A surface made largely of aromatic rings, aliphatic side chains and glycines offers few charges to pair with, so a binder must cover nonpolar groups while accommodating exposed backbone and the occasional polar side chain. Such a site, formed by strands and adjoining loops, lay on the target studied here, a VapA/VapB family virulence-associated protein from Bacteroidota, possibly represented by a single domain. All structures were computed, and every statement about binding is a prediction drawn from a modelled interface rather than a measurement.

Target sequence: MALSKEHREAAASEAKKFFNGKISDNELNECLTTVKSGSNSVPAQGSFICAVFYWRIHLVQGSKSFTGNAGGIGFVGGGSTNGDIYLASGVSINELLNNTTSFQFNSAAVYLNVNFFDTNSKFLGSYQGGGIGTCPGTGGGTGVWS

Starting design, a helical minibinder of 91 residues: SEELEAEVDDLLEEADIDISSDEEVIDRFRKYTYEVAAQKETDKSRLAVKVLVKILKRKGFSKERIRELVEEYAPILSENLVQIMYDVIEQ

Folding the sequences together gives this model.
Amino acid sequence: MALSKEHREAAASEAKKFFNGKISDNELNECLTTVKSGSNSVPAQGSFICAVFYWRIHLVQGSKSFTGNAGGIGFVGGGSTNGDIYLASGVSINELLNNTTSFQFNSAAVYLNVNFFDTNSKFLGSYQGGGIGTCPGTGGGTGVWS
Amino acid sequence: SEELEAEVDDLLEEADIDISSDEEVIDRFRKYTYEVAAQKETDKSRLAVKVLVKILKRKGFSKERIRELVEEYAPILSENLVQIMYDVIEQ
């Protein structure tokens, strides 16, 4: 289920704030464009738990599962979302599933956004899902698909 | 809810506590305790103060040190929230 334009813009704004010079301008622009305007996607489901400093993000795409552990800012909560992974230009779903090693996330009352990167900080794609029970927050960490 | 509390406990058991310095953990404890105090008390507030104390315990702070941190905020927390924090310290 696609997020509204308003929610996609909000997620992009949070991603931009989070990175603040931490990745190249090219990778940041690819990430922000995909978050705001991406359309090449596959369906995926998400869930998360936050415990103040610690977050666990879980996604399912087809037969593959992503588990990510992150540090960040949040309160206490959890939730589940339904959405899509939007692929970066020239990235296949298989490249994303095989090469993801890190991620950055943004959560708000009704959405979860997870941005995936490989070991070279190449942006691979963006999960965006809507749901109930989200815990507002932002952060980053590591994780893999298996 | 009881399901959320159980899932949070599992997360804390698996969390890598060593990724933050003692000073950073204390700063986050203070910030979030103040935020809890500034909000209307709910089930989420009660779970949050439990989590904050559990994080300090897992980091290895002594019971005495944790009591000192809780006492710093006791004047602005409800009696119920303070009692919850003390109960977790003693677990």

In the starting model, helix 1 of the binder lay against target I49, Y54 and neighbouring residues, with a salt bridge from binder E14 to target R56. The following loop gathered around target Y54, while helices 2 and 3 covered target A51 to Y54 and I73 to V76. Each variant carried one binder mutation and was compared with the running best, initially the starting design.

The sequence containing L52→A, in helix 3, was predicted to bind the target more loosely. The leucine had only grazed target V52, and the alanine variant could not be placed with confidence. So marginal a contact hardly explained the loss, and the leucine may instead have supported the binder's own helix packing.

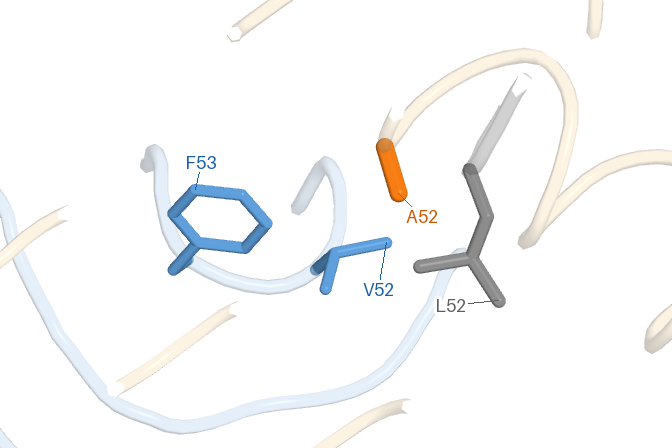
L52→A near target V52 and F53, with the old side chain in gray, the new one in orange and target residues in blue. Dashes in these pictures mark polar contacts in a single prediction; some don't hold up in repeat predictions, and the text doesn't count them.

With A15→M, in the loop after helix 1, the binder was expected to grip the target about as well as before. Alanine had rested on target Y54, and methionine kept that contact while extending to target N69. The longer side chain evidently had room, but its reach to a polar residue brought no clear benefit, and it was not adopted.

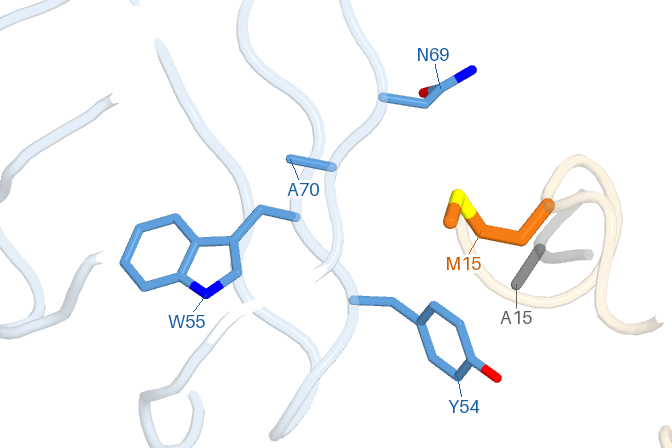
A15→M with target Y54, W55, N69 and A70.

When V51→K was introduced into helix 3, predicted affinity fell sharply. Valine had been seated against target A51 and V76, whereas the lysine variant yielded no reliable arrangement of the complex. A long, charged side chain was probably ill suited to a space between small nonpolar groups, where it would lose water without gaining a counter-charge.

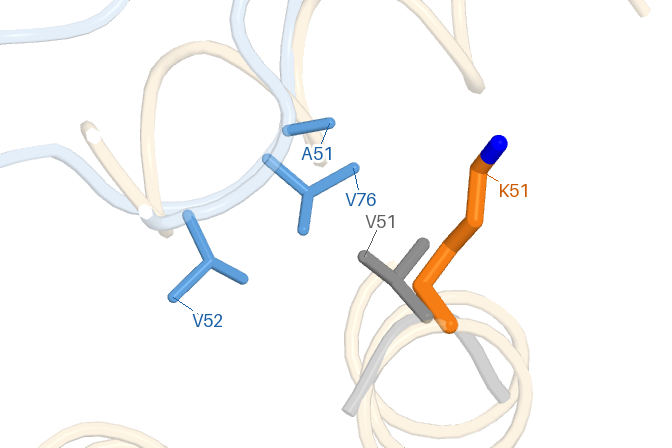
V51→K with target A51, V52 and V76, the variant being laid onto the pose of the earlier design.

For this binder, the loop mutation D16→E was neutral for modelled binding. Aspartate had only brushed target Y54, and glutamate made no persistent contact with the target. Lengthening a peripheral acid while keeping its charge apparently mattered little, and the running best stood.

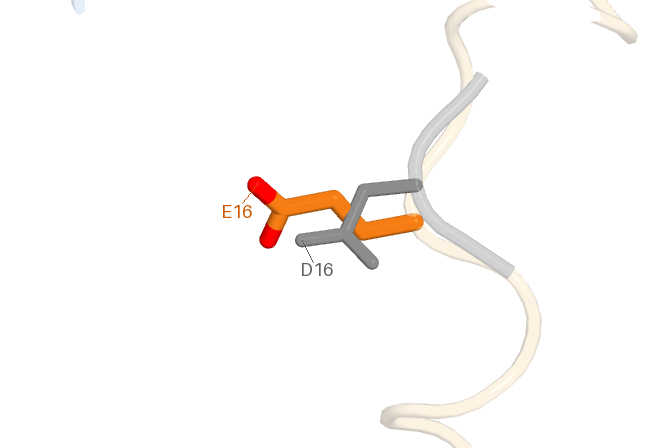
D16→E, with no target residue close enough to be drawn.

Computed binding under Y32→R, in helix 2, was preserved. Tyrosine had lain against target V52 and G74 and hydrogen-bonded to the G74 backbone. Arginine kept the V52 contact and the hydrogen bond, though not the packing against G74. Elsewhere, binder L11 reached target A51 and binder K44 reached target V76, while binder I55 left target V52. These shifts may have balanced out, and the mutation was not carried forward.

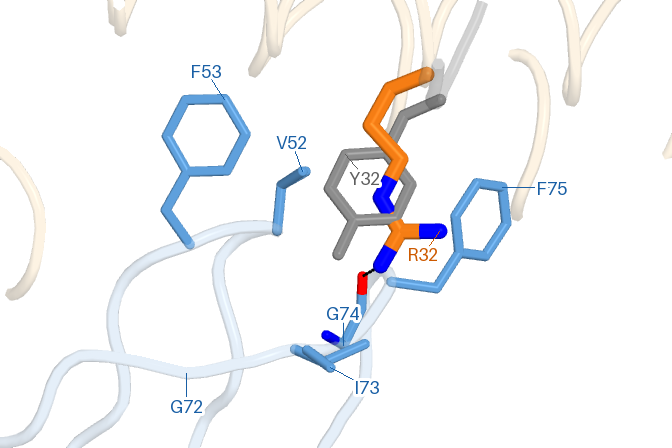
Y32→R with target V52, F53 and G72 to F75.

Engineering I55→M into helix 3 made the binder a looser predicted partner. Isoleucine had packed against target V52, F53 and Y54, and with methionine the model did not settle on a dependable pose. Because both residues are hydrophobic and similar in size, the result suggested that the compact, branched shape of isoleucine mattered here.

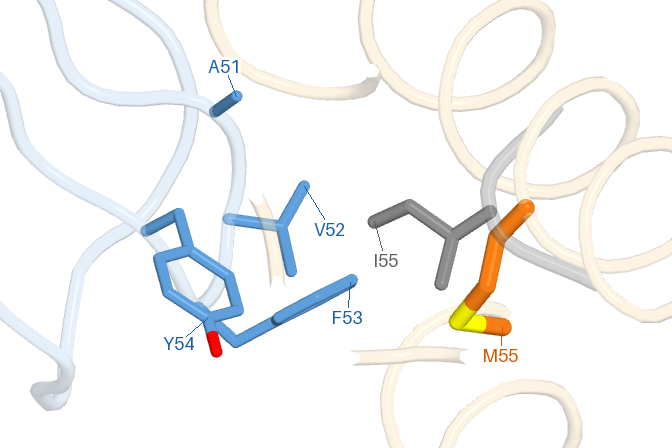
I55→M with target A51, V52, F53 and Y54.

The sequence containing the loop mutation I17→G was predicted to bind with essentially unchanged tightness. Isoleucine had touched target Y54, and glycine made no lasting contact. The isoleucine therefore seemed to contribute little on balance, perhaps because binder L11, L12, A15 and I19 also covered that ring. The running best was retained.

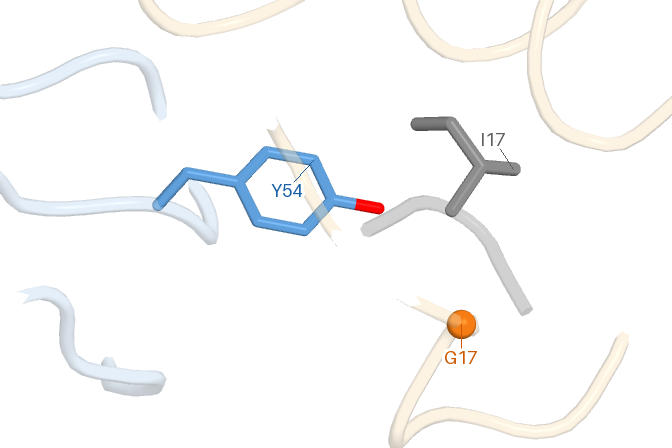
I17→G beside target Y54.

With L52→G, the binder gripped the target less well in the prediction. The faint leucine contact with target V52 gave way to an uncertain pose, as it had with alanine. Glycine tends to destabilize helices, but alanine does not, so the loss of leucine's bulk was the likelier common cause.

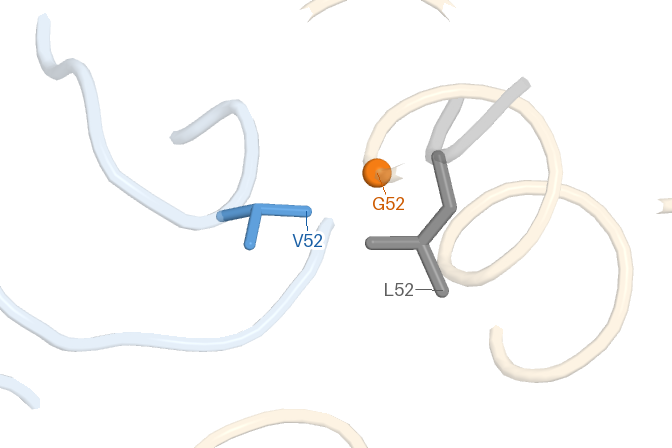
L52→G beside target V52.

When E7→I was placed in helix 1, computed affinity declined. Glutamate had packed against target I49, and the isoleucine variant gave no trustworthy pose. The contacts did not explain this, since a hydrophobic neighbour might seem to suit I49. Possibly the flexible, helix-friendly glutamate could lay its methylene groups on the target while leaving its charge in water, an arrangement that a stiff, branched residue could not reproduce.

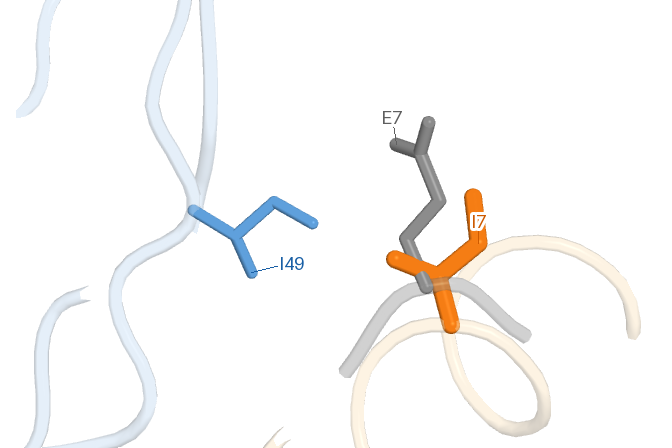
E7→I beside target I49.

In helix 3, A48→R neither helped nor hindered predicted binding appreciably. Alanine had contacted target F75, and arginine touched both F75 and V76. Its aliphatic stem could presumably lie along these residues with the charged tip exposed. The wider contact gave no advantage, and alanine was kept.

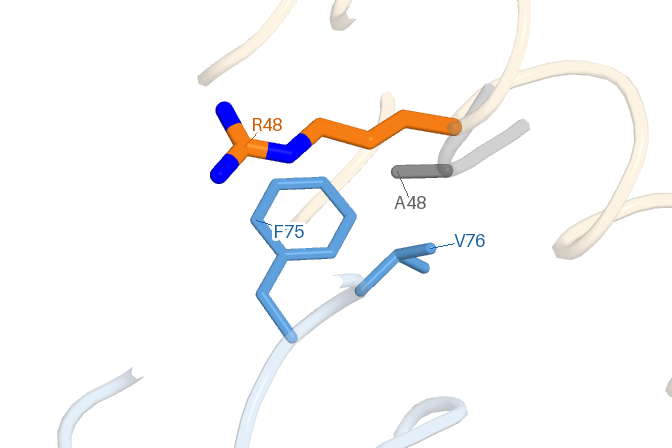
A48→R with target F75 and V76.

Modelled binding under L47→P, also in helix 3, was maintained. Proline packed against target V76 as leucine had. Binder R28 gained a hydrogen bond to target Y54, and binder I55 lost its contact with target V52. Proline usually disrupts helices, but its position near the start of this one may have made it tolerable. The running best remained the starting design.

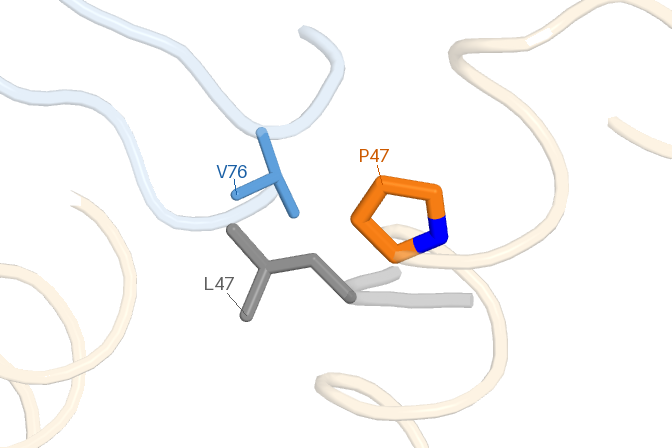
L47→P beside target V76.

Once I17→M was built into the loop, the binder became a far tighter predicted partner. Methionine packed against target Y54, as isoleucine had, but binder S20 now hydrogen-bonded to Y54 and binder R28 gained contact with target V52. Since removing the isoleucine side chain had cost little, the flexible, sulfur-containing methionine probably supplied a fit against the ring that isoleucine had not, letting nearby residues settle more closely. This variant became the running best and the basis for further mutation.

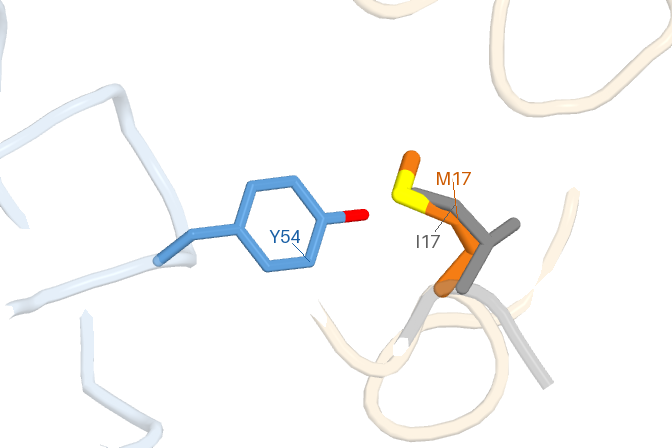
I17→M beside target Y54.

The sequence containing R28→M, in helix 2, was predicted to bind much more loosely than the new running best. Methionine touched the same target residues as arginine, namely V52, F53 and I73. However, the hydrogen bond from binder S20 to target Y54 disappeared, as did a contact between binder E24 and target F53. The guanidinium group may have organized this region, perhaps by interacting with the F53 ring or nearby binder acids, in a way that nonpolar packing could not replace.

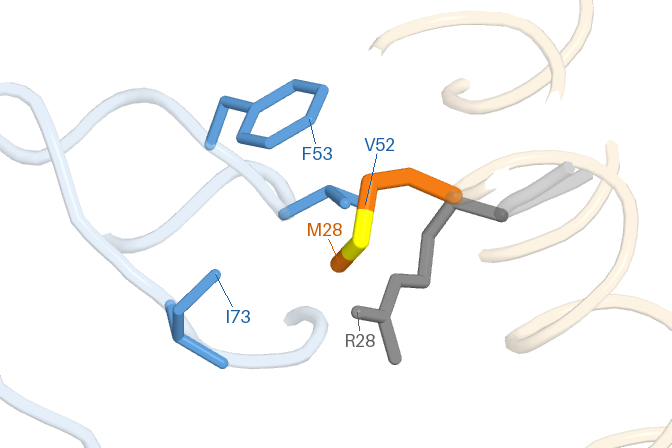
R28→M with target V52, F53 and I73.

With K44→L, in helix 3, the expected grip on the target was about the same. Both side chains packed against target F75, suggesting that the hydrocarbon portion of lysine already did what leucine could do and that the charge was dispensable. Lysine was retained.

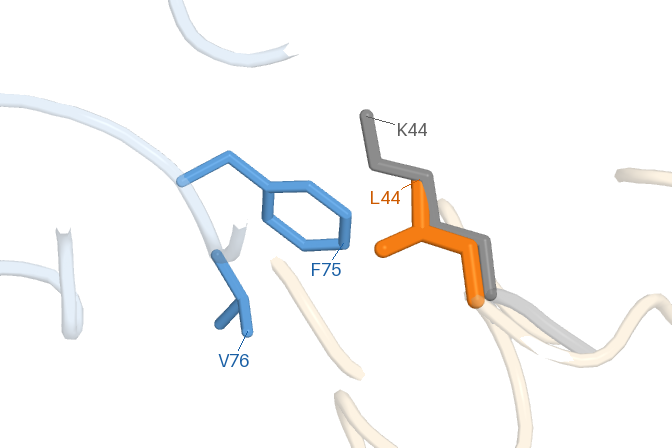
K44→L with target F75 and V76.

When Y32→R was introduced again, now alongside M17, predicted affinity dropped steeply. In this background tyrosine had packed against target F75 as well as V52 and G74, and arginine kept only the V52 contact and the hydrogen bond to the G74 backbone. Binder I55 gained contact with target F53, but binder S20 and E24 both lost it, and the bond from S20 to target Y54 broke. The improved interface appeared to depend on the tyrosine ring as the starting one had not, so the earlier tolerance did not transfer.

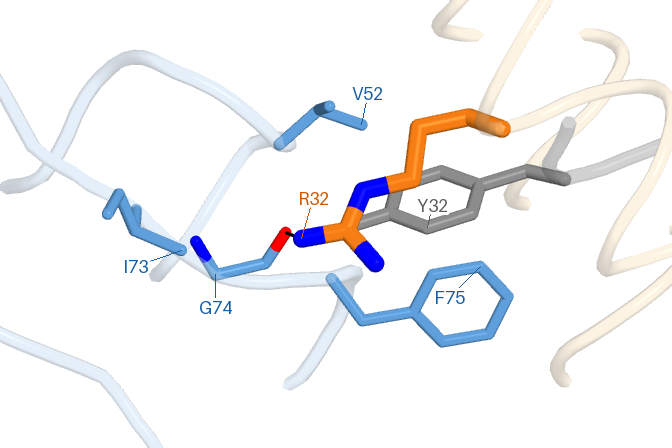
Y32→R in the M17 background, with target V52, I73, G74 and F75.

For this binder, the loop mutation S20→A helped predicted binding. Serine had packed against target F53 and hydrogen-bonded to target Y54, and alanine kept only the packing. The backbone of binder M17 now formed a hydrogen bond to Y54, and contact with target A51 passed from binder L12 to binder I55. A methyl group plausibly suited the phenylalanine ring, while the backbone took over the polar role. The serine bond itself was thus not essential, and its loss in earlier variants may have been a symptom of wider rearrangement. This variant became the running best.

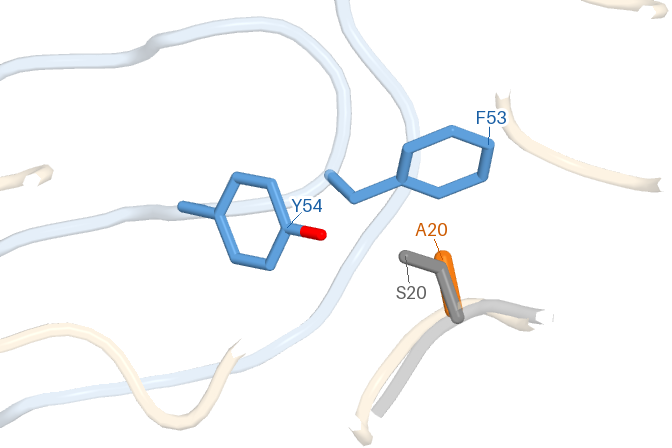
S20→A with target F53 and Y54.

The best design overall carried I17→M and S20→A. Its interface was modelled with confidence, and it was predicted to bind far better than the starting design.

Final sequence: SEELEAEVDDLLEEADMDIASDEEVIDRFRKYTYEVAAQKETDKSRLAVKVLVKILKRKGFSKERIRELVEEYAPILSENLVQIMYDVIEQ

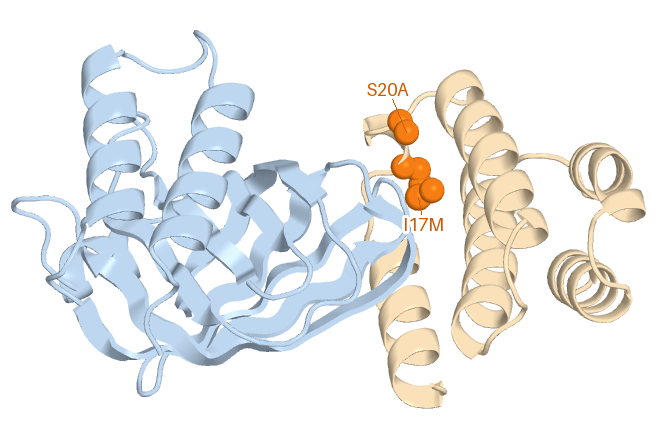
The whole final complex, with the target in pale blue, the binder in pale orange and the side chains that differ from the start as orange spheres.

Taken together, the predictions favored close, well-shaped coverage of target F53 and Y54, with a flexible methionine at binder position 17, a small nonpolar residue at 20 and a backbone hydrogen bond to Y54. They favored arginine at binder position 28, against target V52, F53 and I73, and, once M17 was present, tyrosine at 32, against target V52, G74 and F75. In helix 3 they preferred the branched hydrophobic residues V51, against target A51 and V76, and I55, against target A51, V52 and Y54. Binder L11 and the salt bridge from E14 to target R56 persisted in the final model but were not tested.

Binder positions 15, 16, 44, 47 and 48 each tolerated the one replacement tried, without predicted gain. The models argued against placing a charge at 51, shrinking L52, exchanging I55 or R28 for methionine, replacing E7 with isoleucine, and substituting arginine for Y32 in the improved design. On this largely nonpolar site, they favored side chains that fitted their neighbours over hydrophobicity alone.